# Fitting a nanobody to a SnoaL-like domain

This site poses a problem of mixed chemistry: acidic and basic side chains lie among hydrophobic patches on strands and loops, and a binder must cover the surface without stranding charges. The target is a SnoaL-like domain-containing protein from Bordetella, and the binder is a nanobody (VHH). All structures and binding outcomes here are computed, not measured.

Target: MQADTITLCTNQWLRMYRCLDMRDYDGLLATLGEEVVWLRQGQRLQGRAAVRQALAQRSPTMRIHHLLTNVMAQDGDDRRCRLAAYMLVVRHEPGRELAGPAPLAGIESVRSTYADFAWQDGQWRIMGLHSDDISFQA

Starting nanobody: EVKLVESGGGLVQPGGSLRLSCAASGSLSDFYLIGWYRQTPGKQRDLVADILLSGIIFYGDSVKGRFTISRDNTKNTVYLQMNSLKPEDTAVYYCYGVSLEDKKYWGQGTQVTVSS

This is the structural model for those sequences.
């Protein structure tokens, strides 16, 4: 698997989570294949419509950052790529819009997380997302 | 052209077993996911089980512990072993796949009837 494949897939993965954190769901869906499978919070979300519907339930006032680190390639070829990472979550839910920084109570959780990519129409799109059980929890 | 062809449906008594097969005309490695849906008249198709390219397997709640999905890459075939069958399992079972190119494929369906 070529180094530029890993770089491009990592950037798409980071873009997806930044869109999630910023509640930019149109931007998030653009990183996904049409028939993506996201195993999220004990649910199977299949396809962009299911993802959009699930994300619409997210708090509009939550301040959250998903930090991907220790990204490594696990498997792939010229048509597919699988990456693994640790995902750290920092979260605060004030119930209202904050004018400044949110309080930082530390890292809420750490878990191993995985993304599957496929080469589609000149870009790497996310076809699968899943995580292991939480390894550390505040 | 990619085709998915089901076989193995039929009539079985409650508590019995059946094994469904889904033969792909191409390589199973061209599919990001492949598995089984079922449909009773007047209802939407429900996921029974599938297996992702990563090897992750998913089962619908009503079949967990009774059905087992497996794949044989040398035969380009996916199997659904259905044990402890109930009348509620009566349906048309469809093989379903999504390719790495994000294209959907459906088989023709095979009838499973669980009746005394």
């Amino acid at each position: 698997m070529q180094a530029d494949t890993i770089t491009l897939c990592t950037n798409q993965w980071l873009r997806m989570y930044r869109c999630l954190d910023m509640r930019d769901y149109d931007g998030l869906l653009a990183t996904l294949g049409e028939e993506v499978v996201w195993l999220r919070q004990g649910q199977r979300l299949q396809g962009r419509a299911a993802v959009r519907q699930a994300l619409a339930q997210r708090s509009p006032t939550m301040r959250i950052h998903h930090l991907l680190t220790n990204v490594m390639a696990q498997d792939g070829d010229d048509r597919r790529c699988r990456l693994a990472a640790y995902m750290l979550v920092v979260r605060h839910e004030p119930g209202r819009e904050l004018a400044g920084p949110a309080p930082l109570a530390g890292i809420e959780s750490v878990r191993s997380t995985y993304a599957d990519f496929a080469w589609q129409d000149g870009q790497w799109r996310i076809m699968g997302l899943h995580s292991d059980d939480i390894s550390f929890q505040a | 052209e990619v085709k998915l062809v089901e076989s193995g449906g039929g009539l079985v008594q409650p508590g019995g077993s059946l094994r469904l097969s889904c033969a792909a005309s191409g390589s199973l490695s061209d599919f990001y996911l492949i598995g089984w849906y079922r449909q009773t008249p007047g209802k939407q198709r429900d996921l029974v089980a599938d297996i992702l390219l990563s090897g992750i397997i998913f089962y619908g709640d009503s079949v967990k512990g009774r059905f087992t999905i497996s794949r044989d890459n040398t035969k380009n075939t996916v199997y659904l072993q259905m044990n402890s069958l109930k009348p509620e399992d009566t349906a048309v079972y469809y093989c379903y796949g999504v390719s790495l190119e994000d294209k959907k494929y459906w088989g023709q369906g095979t009838q499973v009837t669980v009746s005394s």

Residues are numbered sequentially along each chain, not by an antibody scheme. Each round changes the baseline, the best design so far.

## Round 1

What is the predicted effect of I56→E/D102→S on affinity?

Result: Predicted affinity increases, and this becomes the baseline. In CDR2, E56 keeps isoleucine's contact with target H130 but loses L39. In CDR3, D102 lay against the target's acidic E34 and E35; S102 touches less of that loop and hydrogen-bonds to target Q120. Relief of charge repulsion may help, though neither change is tested alone.

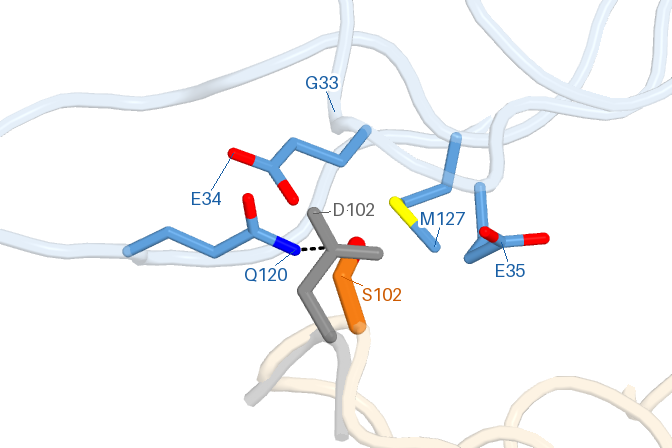
D102→S with target G33, E34, E35, Q120 and M127, showing the old side chain in gray, the new in orange and target residues in blue. Only one of the repeated predictions is pictured each time, with dashes for its possible hydrogen bonds; a bond that most other predictions lack is treated as absent in the text.

## Round 2

Is D30→Y/E56→S predicted to improve or worsen binding?

Result: It worsens modelled binding greatly, so the baseline stays. In CDR1, D30 forms a salt bridge with target R79, while E56 rests on target H130. Neither replacement holds a steady contact, and the pair leaves open which loss matters more.

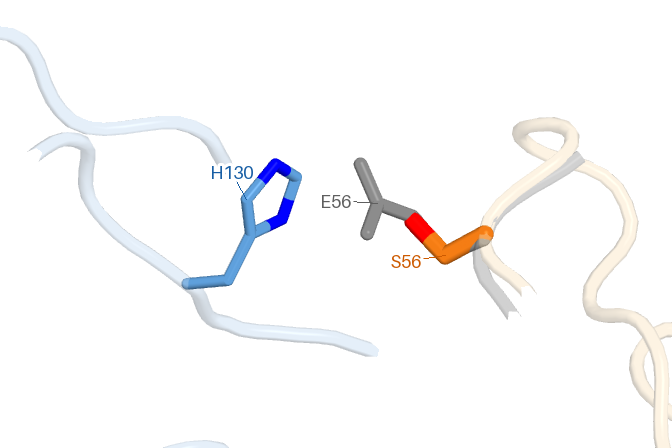
E56→S beside target H130.

## Round 3

Is the E101→Y variant expected to gain or lose affinity?

Result: It is expected to lose a great deal, and is dropped. E101 in CDR3 only grazes target Q120, yet with tyrosine there the prediction finds no reliable binding arrangement. The contacts do not explain this.

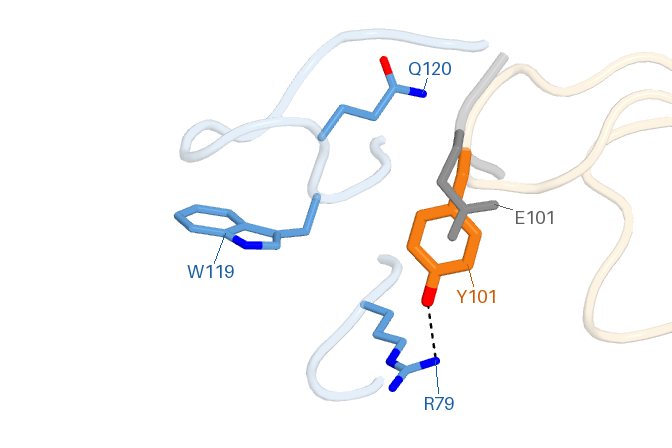
E101→Y with target R79, W119 and Q120.

## Round 4

Is predicted binding preserved, improved or reduced after D50→W/S54→W?

Result: Improved, and both CDR2 changes enter the baseline. S54 hardly reached the target, whereas W54 spreads over its D75, R80, C81, R82 and D116 and hydrogen-bonds to D75. W50 trades a salt bridge with target R44 for packing on V37, R44 and Q46. Binder E56 also shifts from target H130 to pair with R82. Added packing plausibly helps, but this round cannot divide the credit.

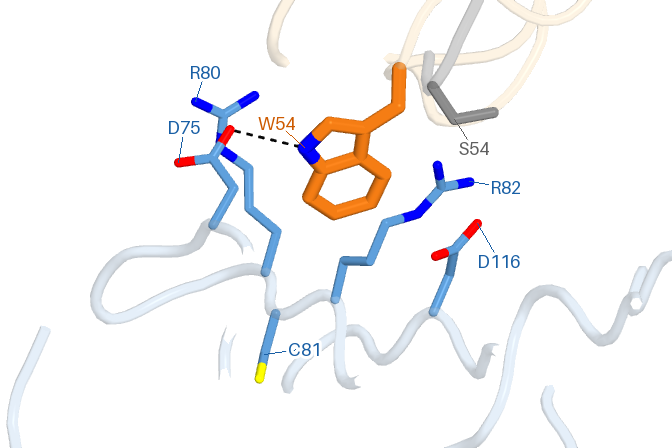
S54→W with target D75, R80, C81, R82 and D116.

## Round 5

Is the W50→D variant expected to bind more strongly or more weakly than the baseline?

Result: More strongly, and it becomes the baseline. D50 gives up the ring's packing and restores the salt bridge to target R44, which apparently prefers an opposite charge. The design now differs from that of round 1 only by S54→W, so that change earns the credit for round 4.

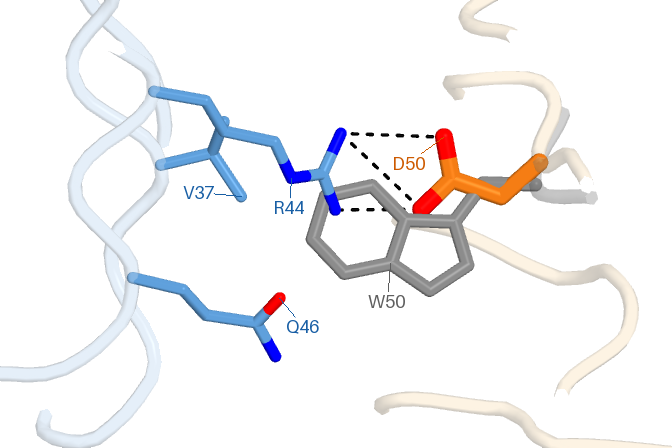
W50→D with target V37, R44 and Q46.

## Round 6

How does D30→N/E56→R affect computed affinity?

Result: There is no discernible effect, and the baseline stays. N30 keeps hold of target R79 through a hydrogen bond. R56 loses the salt bridge to target R82 but removes an acid near D116, packs on L39 and H130, and hydrogen-bonds to H130. These trades may cancel.

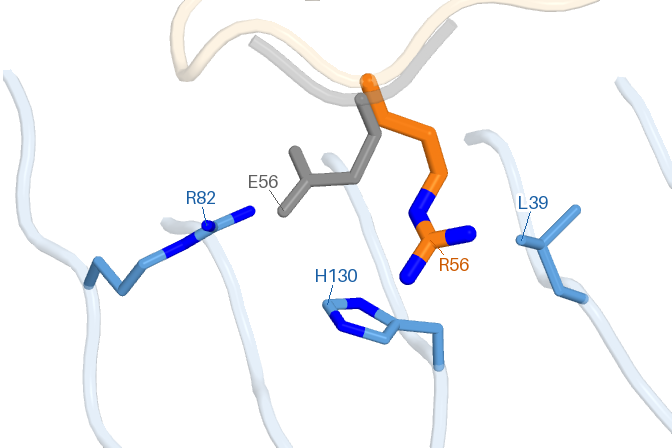
E56→R with target L39, R82 and H130.

## Round 7

Does S29→Y/Y96→K improve or worsen modelled binding?

Result: Neither; it looks neutral and is not kept. CDR1 position 29 bonds to target R80 through its backbone, which tyrosine can do as well as serine. In CDR3, K96 loses tyrosine's hydrogen bond to target Q46, while binder E101 gains a salt bridge with target R79.

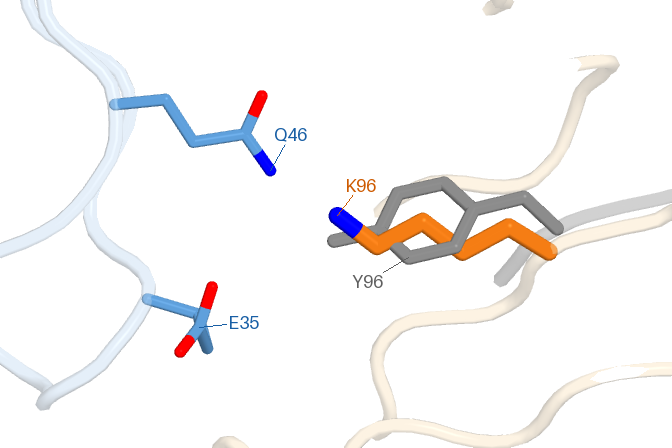
Y96→K with target E35 and Q46.

## Round 8

Is S102→G likely to raise or reduce predicted affinity?

Result: Likely neither, so serine stays. In this baseline S102 hydrogen-bonds to target Q120 and the backbone of E34 and E35, and packs on M127. Glycine merely brushes E35 and Q120, while binder framework residue Y37 gains a hydrogen bond to target Q46. Serine's contacts appear dispensable.

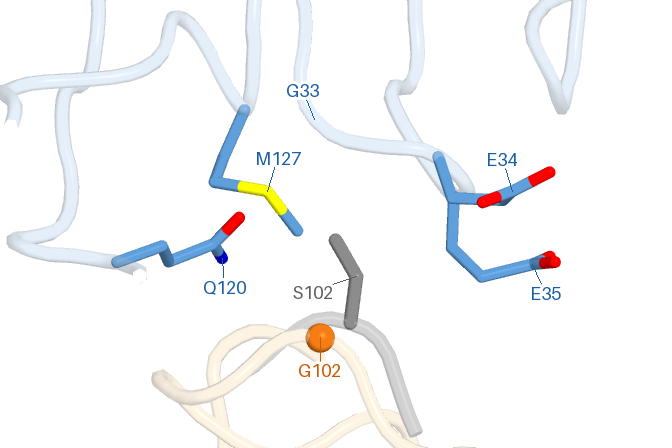
S102→G with target G33, E34, E35, Q120 and M127.

## Round 9

After Y96→Q, is computed binding preserved, improved or reduced?

Result: Preserved, with no update to the baseline. The shorter glutamine loses the hydrogen bond to target Q46, and binder F58 slips off target L39. Binder Y37 bonds to Q46 instead, perhaps compensating. As in round 7, Y96 seems replaceable.

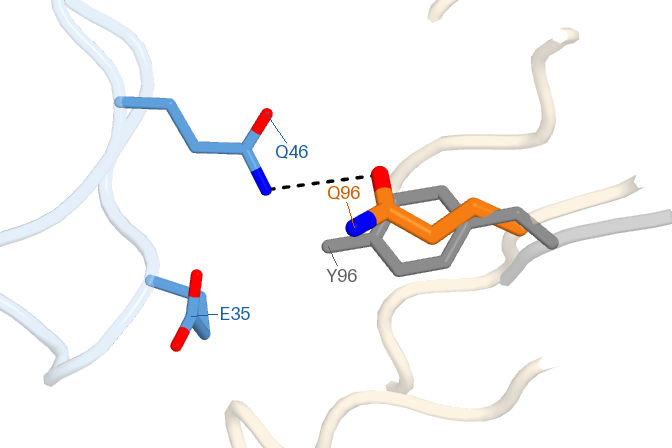
Y96→Q with target E35 and Q46.

## Round 10

Is Y32→H/D50→E predicted to make a stronger binder or a weaker one?

Result: A weaker one, and it is set aside. Y32 in CDR1 hydrogen-bonds to target D116 and packs on D116, M127 and G128. The smaller histidine holds only M127, bonding to its backbone. E50 retains the salt bridge to target R44, so position 32 is the likelier cause, though it is not isolated.

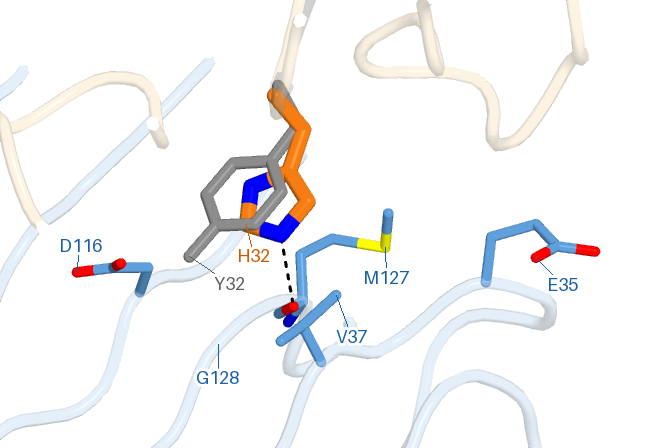
Y32→H with target E35, V37, D116, M127 and G128.

## Round 11

What does Y32→W/L100→D do to predicted affinity?

Result: Predicted affinity decreases sharply, and the baseline stands. W32 packs on target R80, D116, F117, A118 and M127 but loses the hydrogen bond to D116. In CDR3, D100 gains a salt bridge to target R80 and keeps its backbone bond to Q120, but gives up leucine's packing on R79, R80 and A118. Either change could be responsible; a new salt bridge does not guarantee a gain.

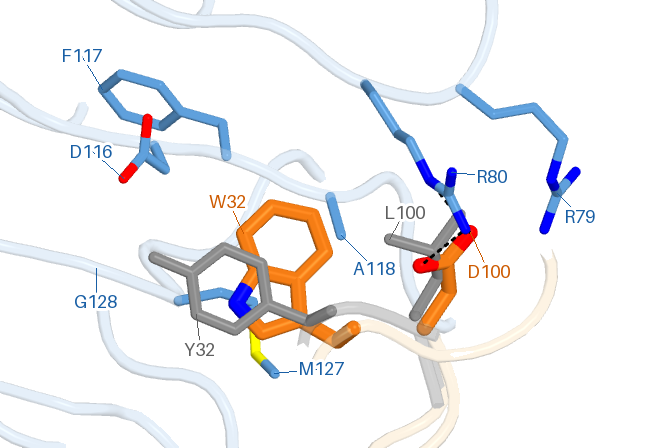
Y32→W/L100→D with target R79, R80, D116, F117, A118, M127 and G128.

## Round 12

Is Y32→M/L53→I expected to improve or worsen binding?

Result: It worsens computed binding and is discarded. In CDR2, I53 rests on target R80 as leucine did. M32 keeps only target M127 and has no hydroxyl to offer D116. All three replacements of Y32 lose that hydrogen bond, suggesting it matters, although each comes with a second change.

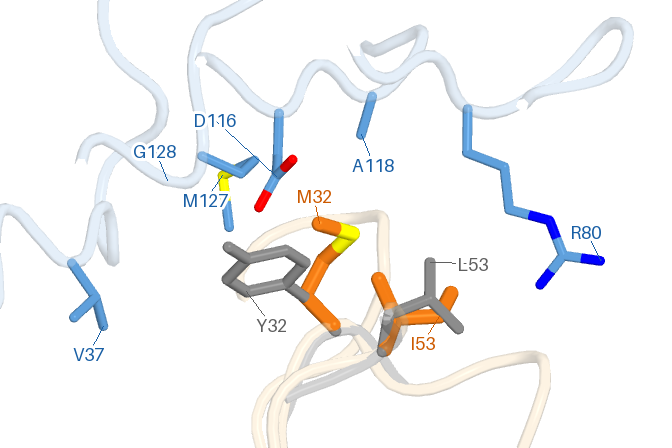
Y32→M/L53→I with target V37, R80, D116, A118, M127 and G128.

## Round 13

Is the L33→S/F58→W variant predicted to gain or lose affinity?

Result: Likely neither, and the baseline holds. L33 in CDR1 only skims the target, so serine has little to lose. In CDR2, W58 lies on target R44 where phenylalanine lay on L39, and binder Y32 and L52 settle against target V37. The packing moves without evident benefit.

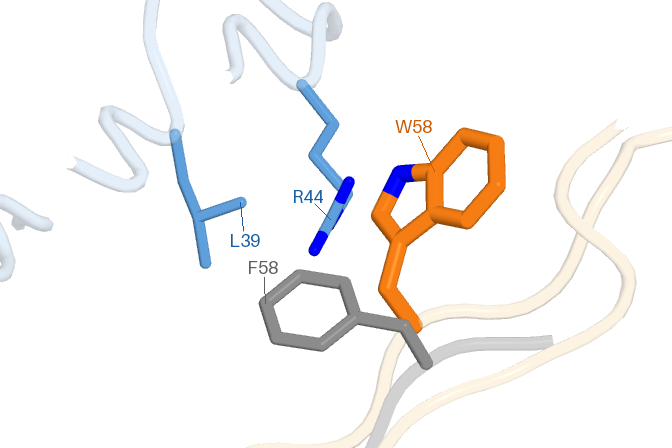
F58→W with target L39 and R44.

## Round 14

Does E56→S preserve, improve or reduce predicted binding?

Result: Predicted binding is preserved, and E56 stays. Serine gives up the salt bridge with target R82 and the packing on H130, but also removes a like charge near D116. This points to D30→Y as the trouble in round 2, with the caveat that the earlier baseline lacked W54.

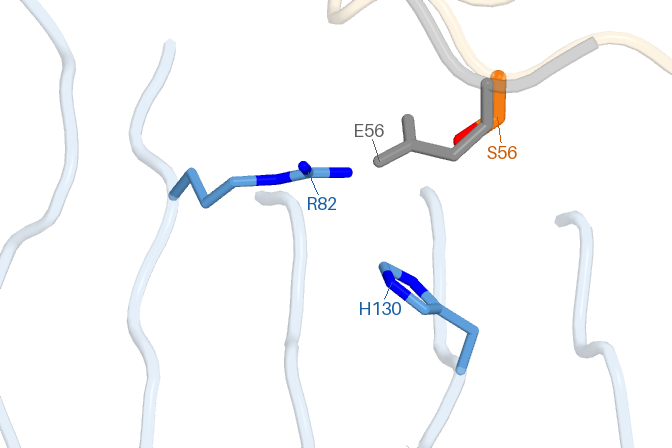
E56→S with target R82 and H130.

## Round 15

Is the V98→L variant modelled as a stronger or a weaker binder?

Result: Neither; it is expected to bind equivalently and is not adopted. Both side chains at this CDR3 position pack on target E35. With the larger leucine, binder Y96 loses its bond to target Q46 and S102 leaves target E34, while binder E56 gains a hydrogen bond to target H130.

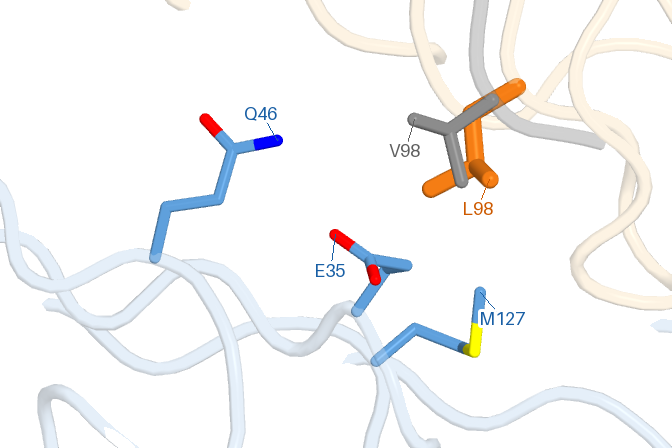
V98→L with target E35, Q46 and M127.

## What this target wants

The best design comes from round 5. It carries S54→W, I56→E and D102→S, and is predicted to bind far better than the starting nanobody.

Final nanobody: EVKLVESGGGLVQPGGSLRLSCAASGSLSDFYLIGWYRQTPGKQRDLVADILLWGEIFYGDSVKGRFTISRDNTKNTVYLQMNSLKPEDTAVYYCYGVSLESKKYWGQGTQVTVSS

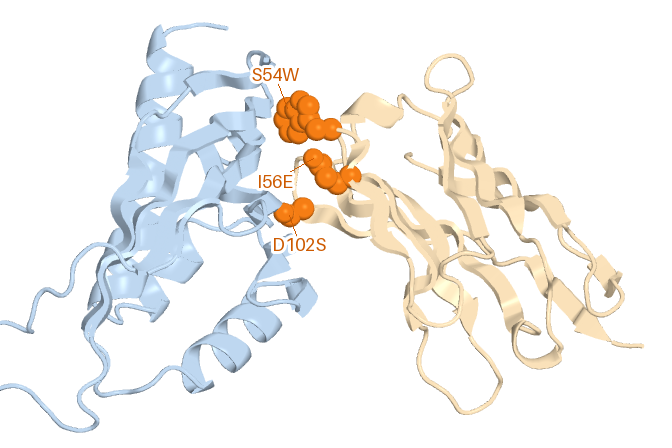
The final complex, with the target in pale blue, the binder in pale orange and side chains that differ from the start as orange spheres.

The predictions most clearly favor tryptophan at binder position 54, covering the target strands around D75, R80 and R82, and aspartate at 50, paired with target R44. On less direct evidence, they favor tyrosine at 32 to reach target D116, leucine at 100 against target A118 and the neighboring arginines, and an acid or amide at 30 facing target R79.

Small, uncharged residues suit binder position 102 beside the target's acidic loop. Positions 29, 33, 56, 58, 96 and 98 tolerate the alternatives tried in the final background. The predictions argue against tyrosine at 101 and tryptophan at 50, and, from paired changes only, against tyrosine at 30, aspartate at 100 and replacing Y32.